The binding site on this VapC family toxin, from a type II toxin-antitoxin system of Pseudomonadota, posed a problem of mixed chemistry. Nonpolar helical surfaces lay among acidic side chains, next to a short strand with exposed backbone. An antibody Fv had to cover the nonpolar patches while supplying partners for the polar groups it screened from water. All structures and binding outcomes described here were computed predictions, not measurements.

Target sequence: MEYLLDTNIVGYLLQGVASNKLKNKLMMVNPDSVFISQITHAEIVYGLEKGGNIPKHIDRVNSFLETLSILDWDDQCAHAYGKVRNELRLQGVTVQSMDLMIGAHALGHHLILVSNDHIFDHFKQFGLVLENWQI

Starting Fv: VH: EVQLVESGGGLVQPGGSLRLSCAASGFTSTFSSTNWVRQAPGKGLEWVGQIQSYGEYITTHYAESVKGRFTISRDDSKNSLYLQMNSLKTEDTAVYYCARLYNRGRIKKVYWGQGTTVTVSS VL: DIVMTQTPLSLSVTPGQPASISCKSSQSVLNEFGRTLLNWVLQKPGQSPQRLIYEVSFRDSGVPDRFSGSGSGTDFTLKISRVEAEDVGVYYCMQKREGSTFGQGTKLEIK

Modelled complex:
Amino acid sequence: MEYLLDTNIVGYLLQGVASNKLKNKLMMVNPDSVFISQITHAEIVYGLEKGGNIPKHIDRVNSFLETLSILDWDDQCAHAYGKVRNELRLQGVTVQSMDLMIGAHALGHHLILVSNDHIFDHFKQFGLVLENWQI
Amino acid sequence: EVQLVESGGGLVQPGGSLRLSCAASGFTSTFSSTNWVRQAPGKGLEWVGQIQSYGEYITTHYAESVKGRFTISRDDSKNSLYLQMNSLKTEDTAVYYCARLYNRGRIKKVYWGQGTTVTVSS
Amino acid sequence: DIVMTQTPLSLSVTPGQPASISCKSSQSVLNEFGRTLLNWVLQKPGQSPQRLIYEVSFRDSGVPDRFSGSGSGTDFTLKISRVEAEDVGVYYCMQKREGSTFGQGTKLEIK
Repeated sequence: MEYLLDTNIVGYLLQGVASNKLKNKLMMVNPDSVFISQITHAEIVYGLEKGGNIPKHIDRVNSFLETLSILDWDDQCAHAYGKVRNELRLQGVTVQSMDLMIGAHALGHHLILVSNDHIFDHFKQFGLVLENWQI
Repeated sequence: EVQLVESGGGLVQPGGSLRLSCAASGFTSTFSSTNWVRQAPGKGLEWVGQIQSYGEYITTHYAESVKGRFTISRDDSKNSLYLQMNSLKTEDTAVYYCARLYNRGRIKKVYWGQGTTVTVSS
Repeated sequence: DIVMTQTPLSLSVTPGQPASISCKSSQSVLNEFGRTLLNWVLQKPGQSPQRLIYEVSFRDSGVPDRFSGSGSGTDFTLKISRVEAEDVGVYYCMQKREGSTFGQGTKLEIK
């Protein structure tokens, strides 16, 4: 079982507001099976820049990144993205580009998406497996 | 190919200074975590300190035994890390290793250099 | 500082037999992200150290599956199910929760 943490889940961990459920799940799953997308990594870098690159925040991010792996957004993601984006457009479903890229990453690499965002319910029709570790 | 190579070891008198280098190749990440670990003759492993790099930003941490005397730095143009050792003591005699985490994609491994020997004696 | 205590400090094993090394930390090594930062490192004779196990029970890439780690709280164990001649060396547990600290090491020899 391999997992992709969405940006919100990563935010809860880095901000110190992760639920006990989220922390317990991370303790129990194989660390080799827990990933973030390079897209989520970009948001972490933005958060550090926005916060002024304070050493305390950089230390916290580095400690977090040491415990998981970052997956590149590749050809498999691009093909999933194109198919999902067009189909949701035809259905009249509006999804922000960041969420489309994260959902496509989980689909393209056959990962379980860890998220509490209901927007990803629209992705289940394409085979997305969704788990909420925050609640 | 991923490699780490330490250099700069040698003989130095107590109170002297020495700079060790850790040259890295094959690492392609905007973050890194590299540790210095030493081993005194006939003894076990002892952590010396860590540098965590994230783009242009760094943070460093040190063992109490070396705080204030040792400084870890980097030179991105040479893809190298340095351990500046000042006010050296005979207790600092050891083989010094650098070790760096590689966790990109589905590979998770720690790489170690071959070590460089520091001898502090009169 | 978190103190890491290993037992035994020396172990002599007949080839093909199991080996077990115990490690106790003076306090919890669980971080704020739900990760238990306990690793095992092997140093073979004349070689640099290499990490075997990270986060209690997970093998580094290329480490044989005869090596297994377990434990919880402050008590941890490394097991080798069938010792081979190439397994000779000194085994260290280490924590990464607060700086880093190594245990004293356990020297594994073949009978």

Numbering runs sequentially along each chain. Antibody residues are marked VH or VL, and unmarked residues belong to the target. Each mutant was made from, and compared with, the template, meaning the best design up to that point.

## Mutant 1: VH Arg104→Lys/Gly105→Ala

In CDR-H3, VH Arg104 formed a salt bridge with Asp72, and VH Gly105 paired its backbone with that of Ile70. The double mutation was predicted to be harmless but no improvement, so the template stayed. Neither new residue held a steady contact, which suggested that the original bonds were dispensable in this setting.

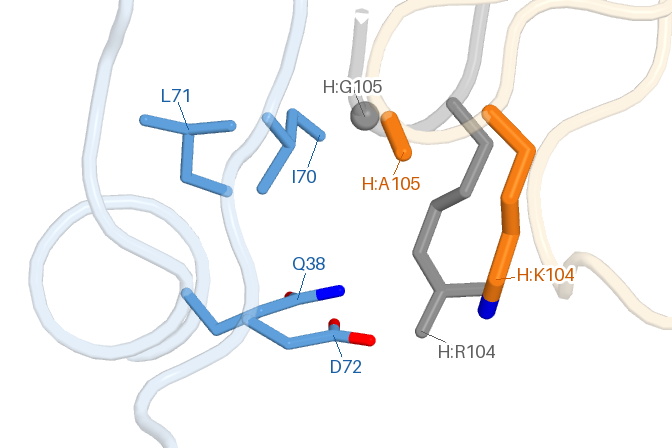
VH Arg104→Lys/Gly105→Ala near Ile70 and Asp72, with old side chains gray, new ones orange and target residues blue. Each close-up shows one of several predicted models, with close polar atoms joined by dashes; a bond that most other predictions lack is treated as absent in the text.

## Mutant 2: VH Arg106→Ser

VH Arg106 paired with Glu2 and lay against Phe35. Serine was predicted to be harmless, and the template was unchanged. It still touched Phe35 but gave up the salt bridge, which may have been worth little in competition with water.

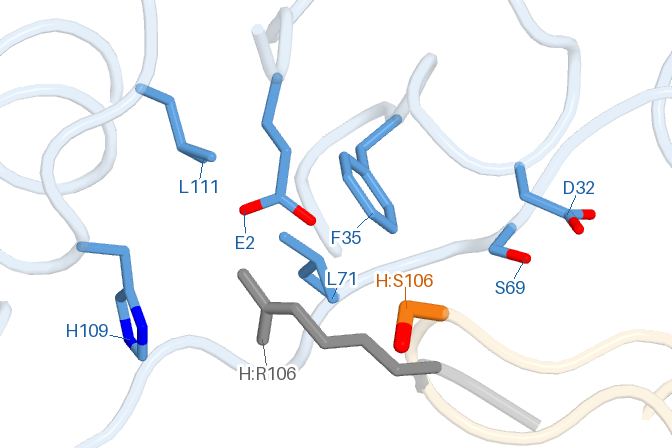
VH Arg106→Ser beside Glu2, Phe35 and His109.

## Mutant 3: VL Glu55→Arg

VL Glu55, in CDR-L2, rested on Pro31. Reversing its charge was predicted to be harmful, and the mutant was dropped. The arginine kept the proline contact and even added a hydrogen bond to the Thr67 backbone, so the contacts did not explain the decline. Repulsion from VL Arg35, which touched the same residues, was one possibility.

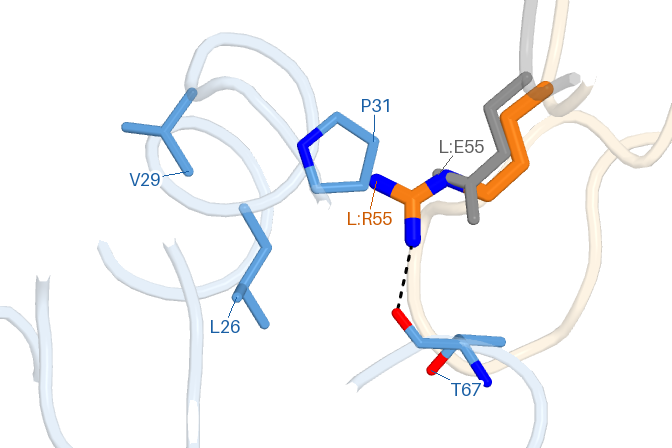
VL Glu55→Arg near Pro31 and Thr67.

## Mutant 4: VH Thr59→His

In CDR-H2, VH Thr59 touched Pro55 and hydrogen-bonded to Asp59. The mutation was predicted to be neutral and was not kept. Histidine lay against Asp59 without the hydrogen bond or the proline contact, implying that neither was essential.

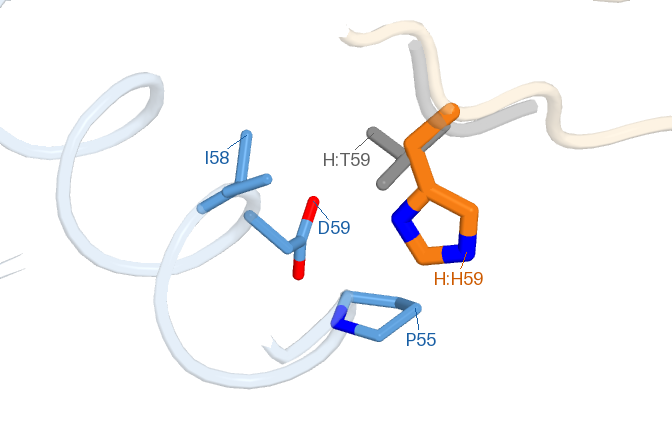
VH Thr59→His with Pro55, Ile58 and Asp59.

## Mutant 5: VL Phe33→Leu

The ring of VL Phe33, in CDR-L1, sat among Leu13, Leu14, Arg60, Ser63 and Phe64. Leucine was predicted to be harmless, though it did not displace the template. Its contacts narrowed to Leu13 and Phe64, so covering this nonpolar part of the patch appeared to be enough.

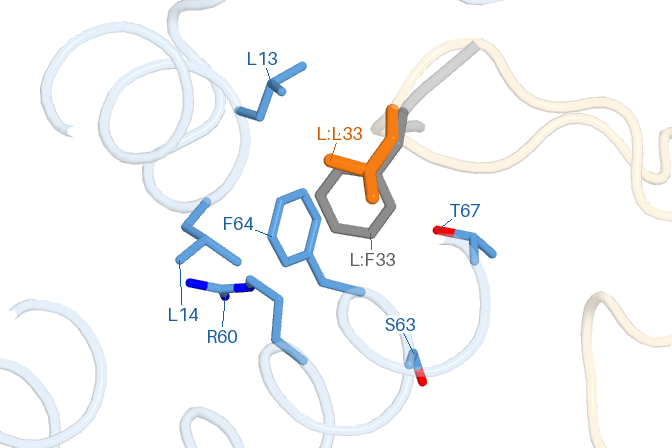
VL Phe33→Leu among Leu13, Leu14, Arg60 and Phe64.

## Mutant 6: VH Thr59→Tyr/VL Phe33→Ser

These mutations replaced the threonine beside Pro55 and Asp59 and the ring on the Leu13 and Phe64 patch. Together they were predicted to be harmful, and both were discarded. The Fv adopted a different pose, with VH Tyr59 against Lys23 and Met27 and VL Ser33 beside Glu2. Loss of a nonpolar anchor could have caused the move, but the added bulk of tyrosine could not be ruled out.

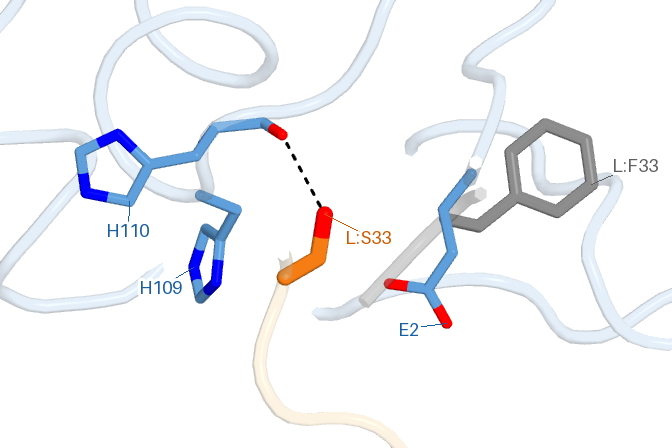
VL Phe33→Ser near Glu2, His109 and His110, with the old binder superimposed on the new pose.

## Mutant 7: VH Tyr54→Lys/Gly105→Asn

VH Tyr54, in CDR-H2, hydrogen-bonded to His41 and covered Val45, Leu48, Val61, Asn62 and Leu65, while VH Gly105 bonded to the Ile70 backbone. The pair was predicted to be very helpful and became the new template.

VH Asn105 preserved the backbone bond, touched Leu71 and hydrogen-bonded to both the backbone and side chain of Asp72. VH Lys54 touched only His41, while VH Tyr57 left Asn53 and took over Val45 and Leu48. An amide, able to donate and accept hydrogen bonds, plausibly suited the end of the strand, and lysine may have suited the acidic surroundings. Neither mutation was tested alone, so the gain belonged to the pair.

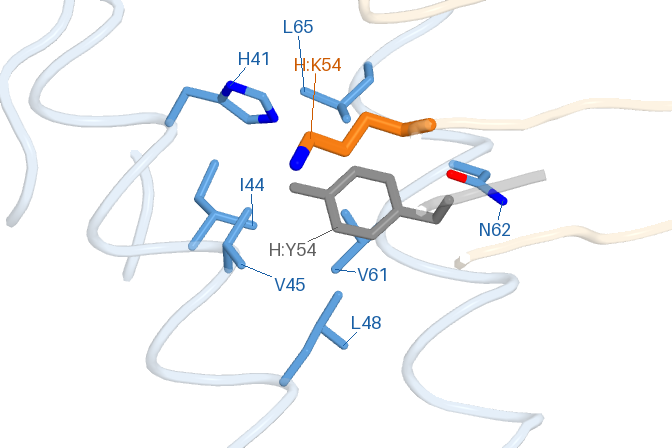
VH Tyr54→Lys beside His41, Val45, Leu48 and Leu65.

## Mutant 8: VH Asn103→Tyr/VL Gly34→Asp

VH Asn103 hydrogen-bonded to Ser69 and the Leu68 backbone, and VL Gly34 made a backbone bond with Met27. This combination was predicted to be severely harmful and was rejected. Those bonds disappeared: the tyrosine instead touched Leu68 and bonded to the Leu65 backbone, and the aspartate merely lay against Met27. A large ring crowding a polar niche, a carboxylate on nonpolar surface, or both could have been responsible.

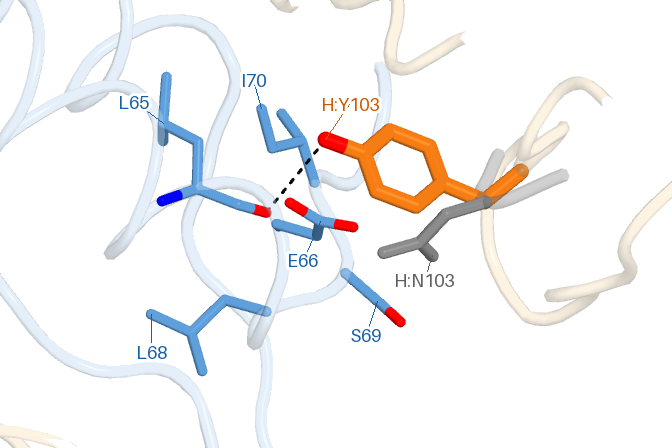
VH Asn103→Tyr near Leu65, Leu68 and Ser69.

## Mutant 9: VH Thr59→Arg/VL Lys96→Arg

In this template VH Thr59 touched Asp59 and hydrogen-bonded to Asn62, while VL Lys96 of CDR-L3 paired with Glu66. The arginines were predicted to be harmless, with no gain to carry forward. VL Arg96 maintained its salt bridge, and VH Arg59 formed one with Asp59 while touching Pro55 and Ile58. The cost of desolvating and ordering a long side chain may have offset the new attraction.

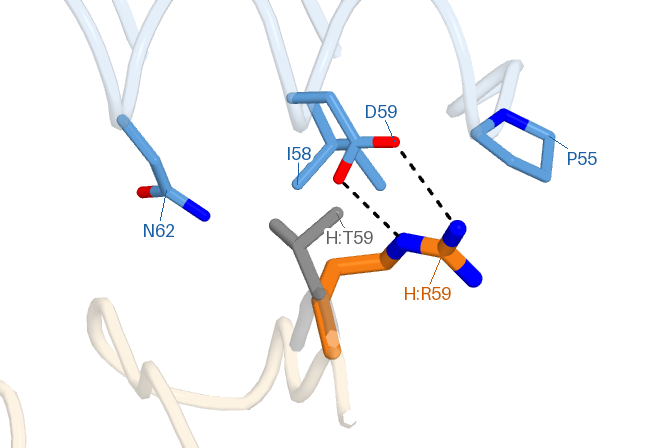
VH Thr59→Arg with Pro55, Ile58, Asp59 and Asn62.

## Mutant 10: VH Lys108→Val

VH Lys108, in CDR-H3, only grazed Pro31, Asp32 and the stretch from Glu66 to Ser69. Valine was predicted to be harmful there, and the template stood. It made no lasting contact, probably because its short, branched side chain could not reach the target.

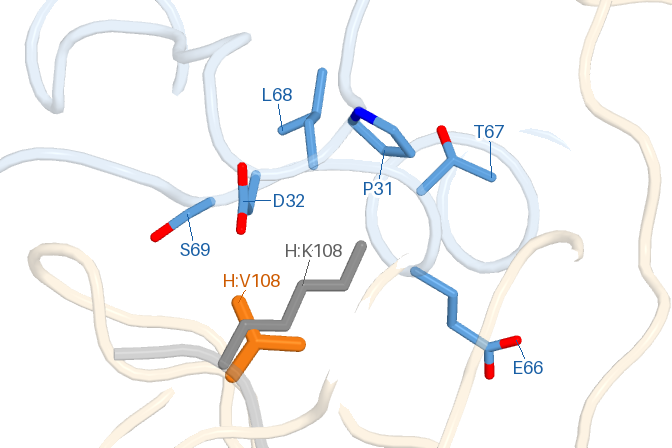
VH Lys108→Val near Pro31, Asp32 and Leu68.

## Mutant 11: VH Tyr57→Val

VH Tyr57 covered Val45, Leu48 and Ile58, hydrogen-bonded to Glu49 and bonded through its backbone to Asn62. Its replacement was predicted to be harmful and was set aside. Valine reached only Asn53 and Ile58, and VH Gln52 lost its bond to Glu66. Although VH Phe31 picked up Val45 and Leu48, this apparently did not make up for the tyrosine's ring and hydroxyl.

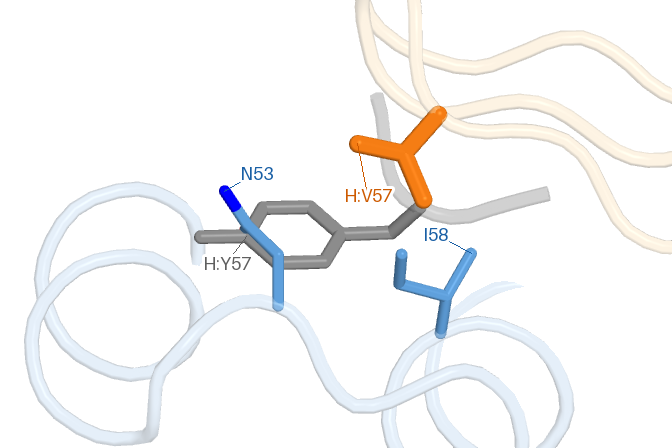
VH Tyr57→Val beside Asn53 and Ile58, with the old binder superimposed on the new pose.

## Mutant 12: VL Glu32→Leu

VL Glu32, in CDR-L1, formed a salt bridge with Arg60. Removing the charge was predicted to be harmless, leaving the template as it was. Leucine only brushed Lys23 and Arg60, so this ion pair seemed to have contributed little.

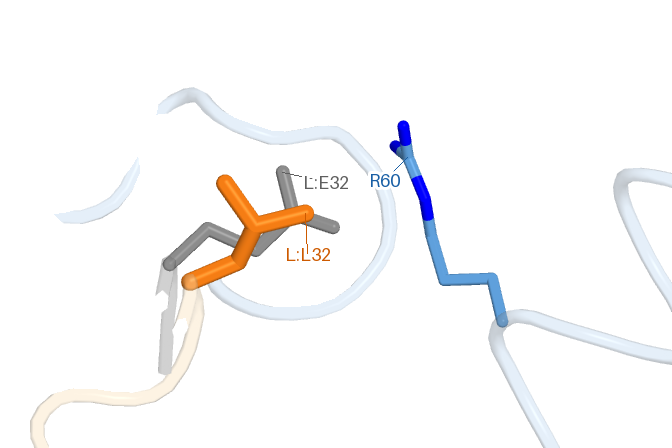
VL Glu32→Leu next to Arg60.

## Mutant 13: VH Gln52→His

VH Gln52, in CDR-H2, lay against Asn62 and hydrogen-bonded to Glu66. Histidine was predicted to be neutral and was not adopted. It reproduced both interactions and also rested against Glu66, consistent with one polar side chain standing in for another.

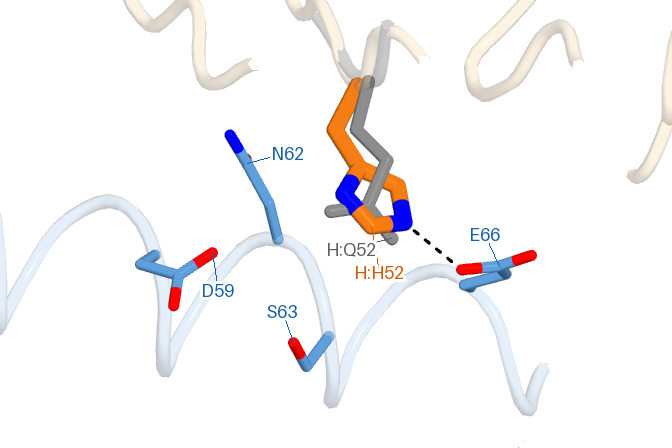
VH Gln52→His near Asn62 and Glu66.

## Mutant 14: VH Lys108→Phe

VH Lys108 still made only glancing contact with Pro31, Asp32 and Glu66 through Ser69. Phenylalanine was predicted to be helpful, and it joined the template. The ring settled against Pro31, Asp32 and Leu68. Nearby, VH Arg106 gained a bond to the His109 backbone, and the VH Ile107 backbone bonded to Ser69, although VL hydrogen bonds to Met27 and Asp32 were lost. Since valine had been unfavorable, reach and a broad flat surface probably mattered more than hydrophobicity alone.

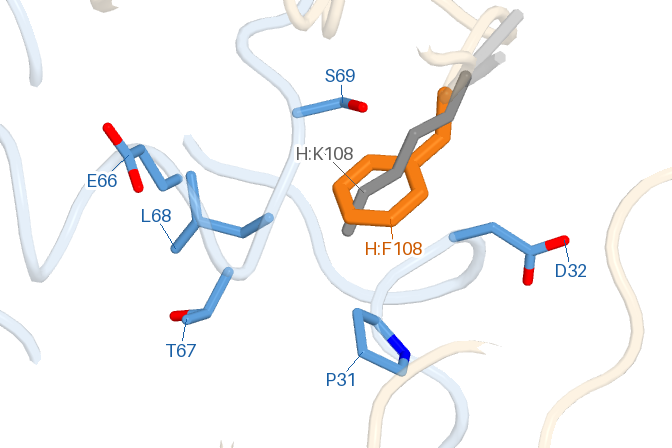
VH Lys108→Phe near Pro31, Asp32 and Leu68.

## Mutant 15: VH Phe108→Arg/VL Phe33→Tyr

VH Phe108 lay on Pro31, Asp32 and Leu68, and VL Phe33 occupied the patch around Leu13 and Phe64. Changing both was predicted to be harmful, so the phenylalanines stayed. The arginine exchanged the ring's packing for a bond to the Glu66 backbone, and the neighboring bonds to His109 and Ser69 vanished. The tyrosine retained only Leu13 and Phe64. Leucine had kept those same contacts without penalty, which cast suspicion on the arginine, but burying a tyrosine hydroxyl might also have been costly.

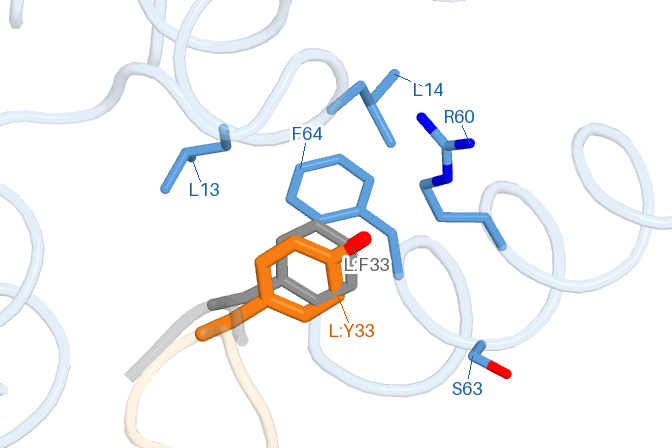
VL Phe33→Tyr among Leu13, Leu14, Arg60 and Phe64.

## Mutant 16: VH Gln52→Val

VH Gln52 continued to touch Asn62 and hydrogen-bond to Glu66. The change to valine was predicted to be helpful and was carried into the template. Valine kept only the Asn62 contact, while VH Phe31 gained Ile58 and VH Lys54 gained Asn53. A compact side chain may have let the surrounding loops fit the target more closely than glutamine or histidine allowed. The lost bond was perhaps affordable because Glu66 had other partners.

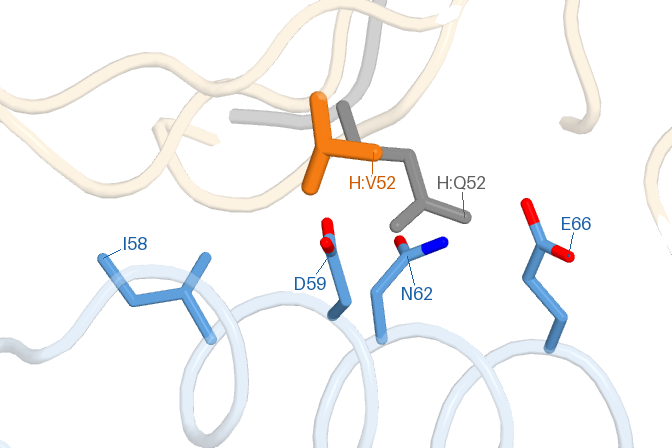
VH Gln52→Val with Ile58, Asn62 and Glu66.

## Mutant 17: VL Gly34→Glu

VL Gly34 made a backbone hydrogen bond with Met27. Glutamate was predicted to be harmless but no better, and glycine remained. A salt bridge to Lys23 replaced the backbone bond, while VL Arg35 lost its bonds to the Leu26 and Val29 backbones. The gains and losses appeared to cancel.

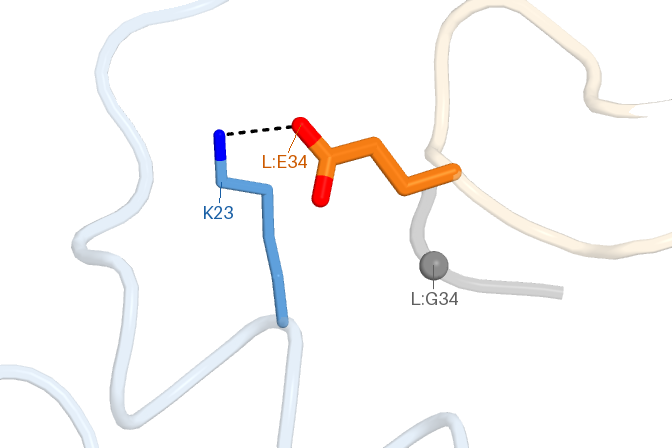
VL Gly34→Glu beside Lys23.

## The resulting design and the site's preferences

The best design was mutant 16, which carried VH Gln52→Val/Tyr54→Lys/Gly105→Asn/Lys108→Phe and was predicted to bind far better than the starting Fv.

Final Fv: VH: EVQLVESGGGLVQPGGSLRLSCAASGFTSTFSSTNWVRQAPGKGLEWVGQIVSKGEYITTHYAESVKGRFTISRDDSKNSLYLQMNSLKTEDTAVYYCARLYNRNRIFKVYWGQGTTVTVSS VL: DIVMTQTPLSLSVTPGQPASISCKSSQSVLNEFGRTLLNWVLQKPGQSPQRLIYEVSFRDSGVPDRFSGSGSGTDFTLKISRVEAEDVGVYYCMQKREGSTFGQGTKLEIK

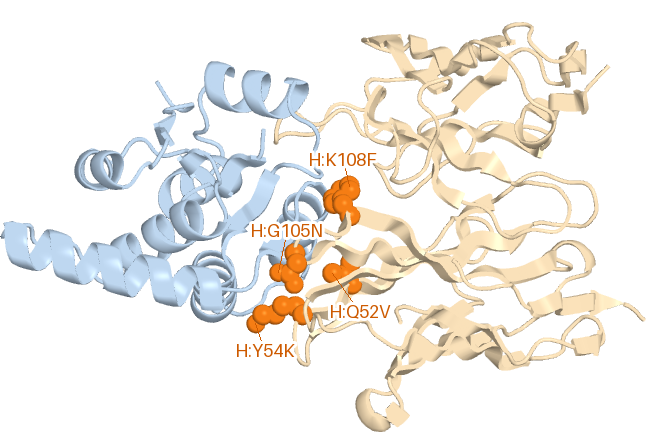
The whole final complex, with the target pale blue, the binder pale orange and side chains that differ from the start as orange spheres.

The predictions favored a CDR-H3 that met the target from Leu68 to Asp72 with small amides at VH 103 and 105, and that laid an aromatic ring at VH 108 over Pro31 and Leu68. Against the helices they favored compact valine at VH 52 and tyrosine at VH 57, with VH Phe31 covering nonpolar surface. Lysine at VH 54 paired with Glu49 in the final model, although its benefit was seen only together with VH Asn105. VL 33 appeared to need a sizable nonpolar side chain, such as phenylalanine or leucine, against Leu13 and Phe64. Glu66 kept polar partners in VH Ser33 and VL Lys96.

Individual salt bridges to Glu2, Arg60 and Asp72 seemed expendable, and new ones to Asp59 or Lys23 came with no net gain. The predictions disfavored valine at VH 57 or 108 and arginine at VL 55. With less certainty, because these mutations came in pairs, they also argued against tyrosine at VH 59 or 103, arginine at VH 108, aspartate at VL 34 and a hydroxyl-bearing side chain at VL 33.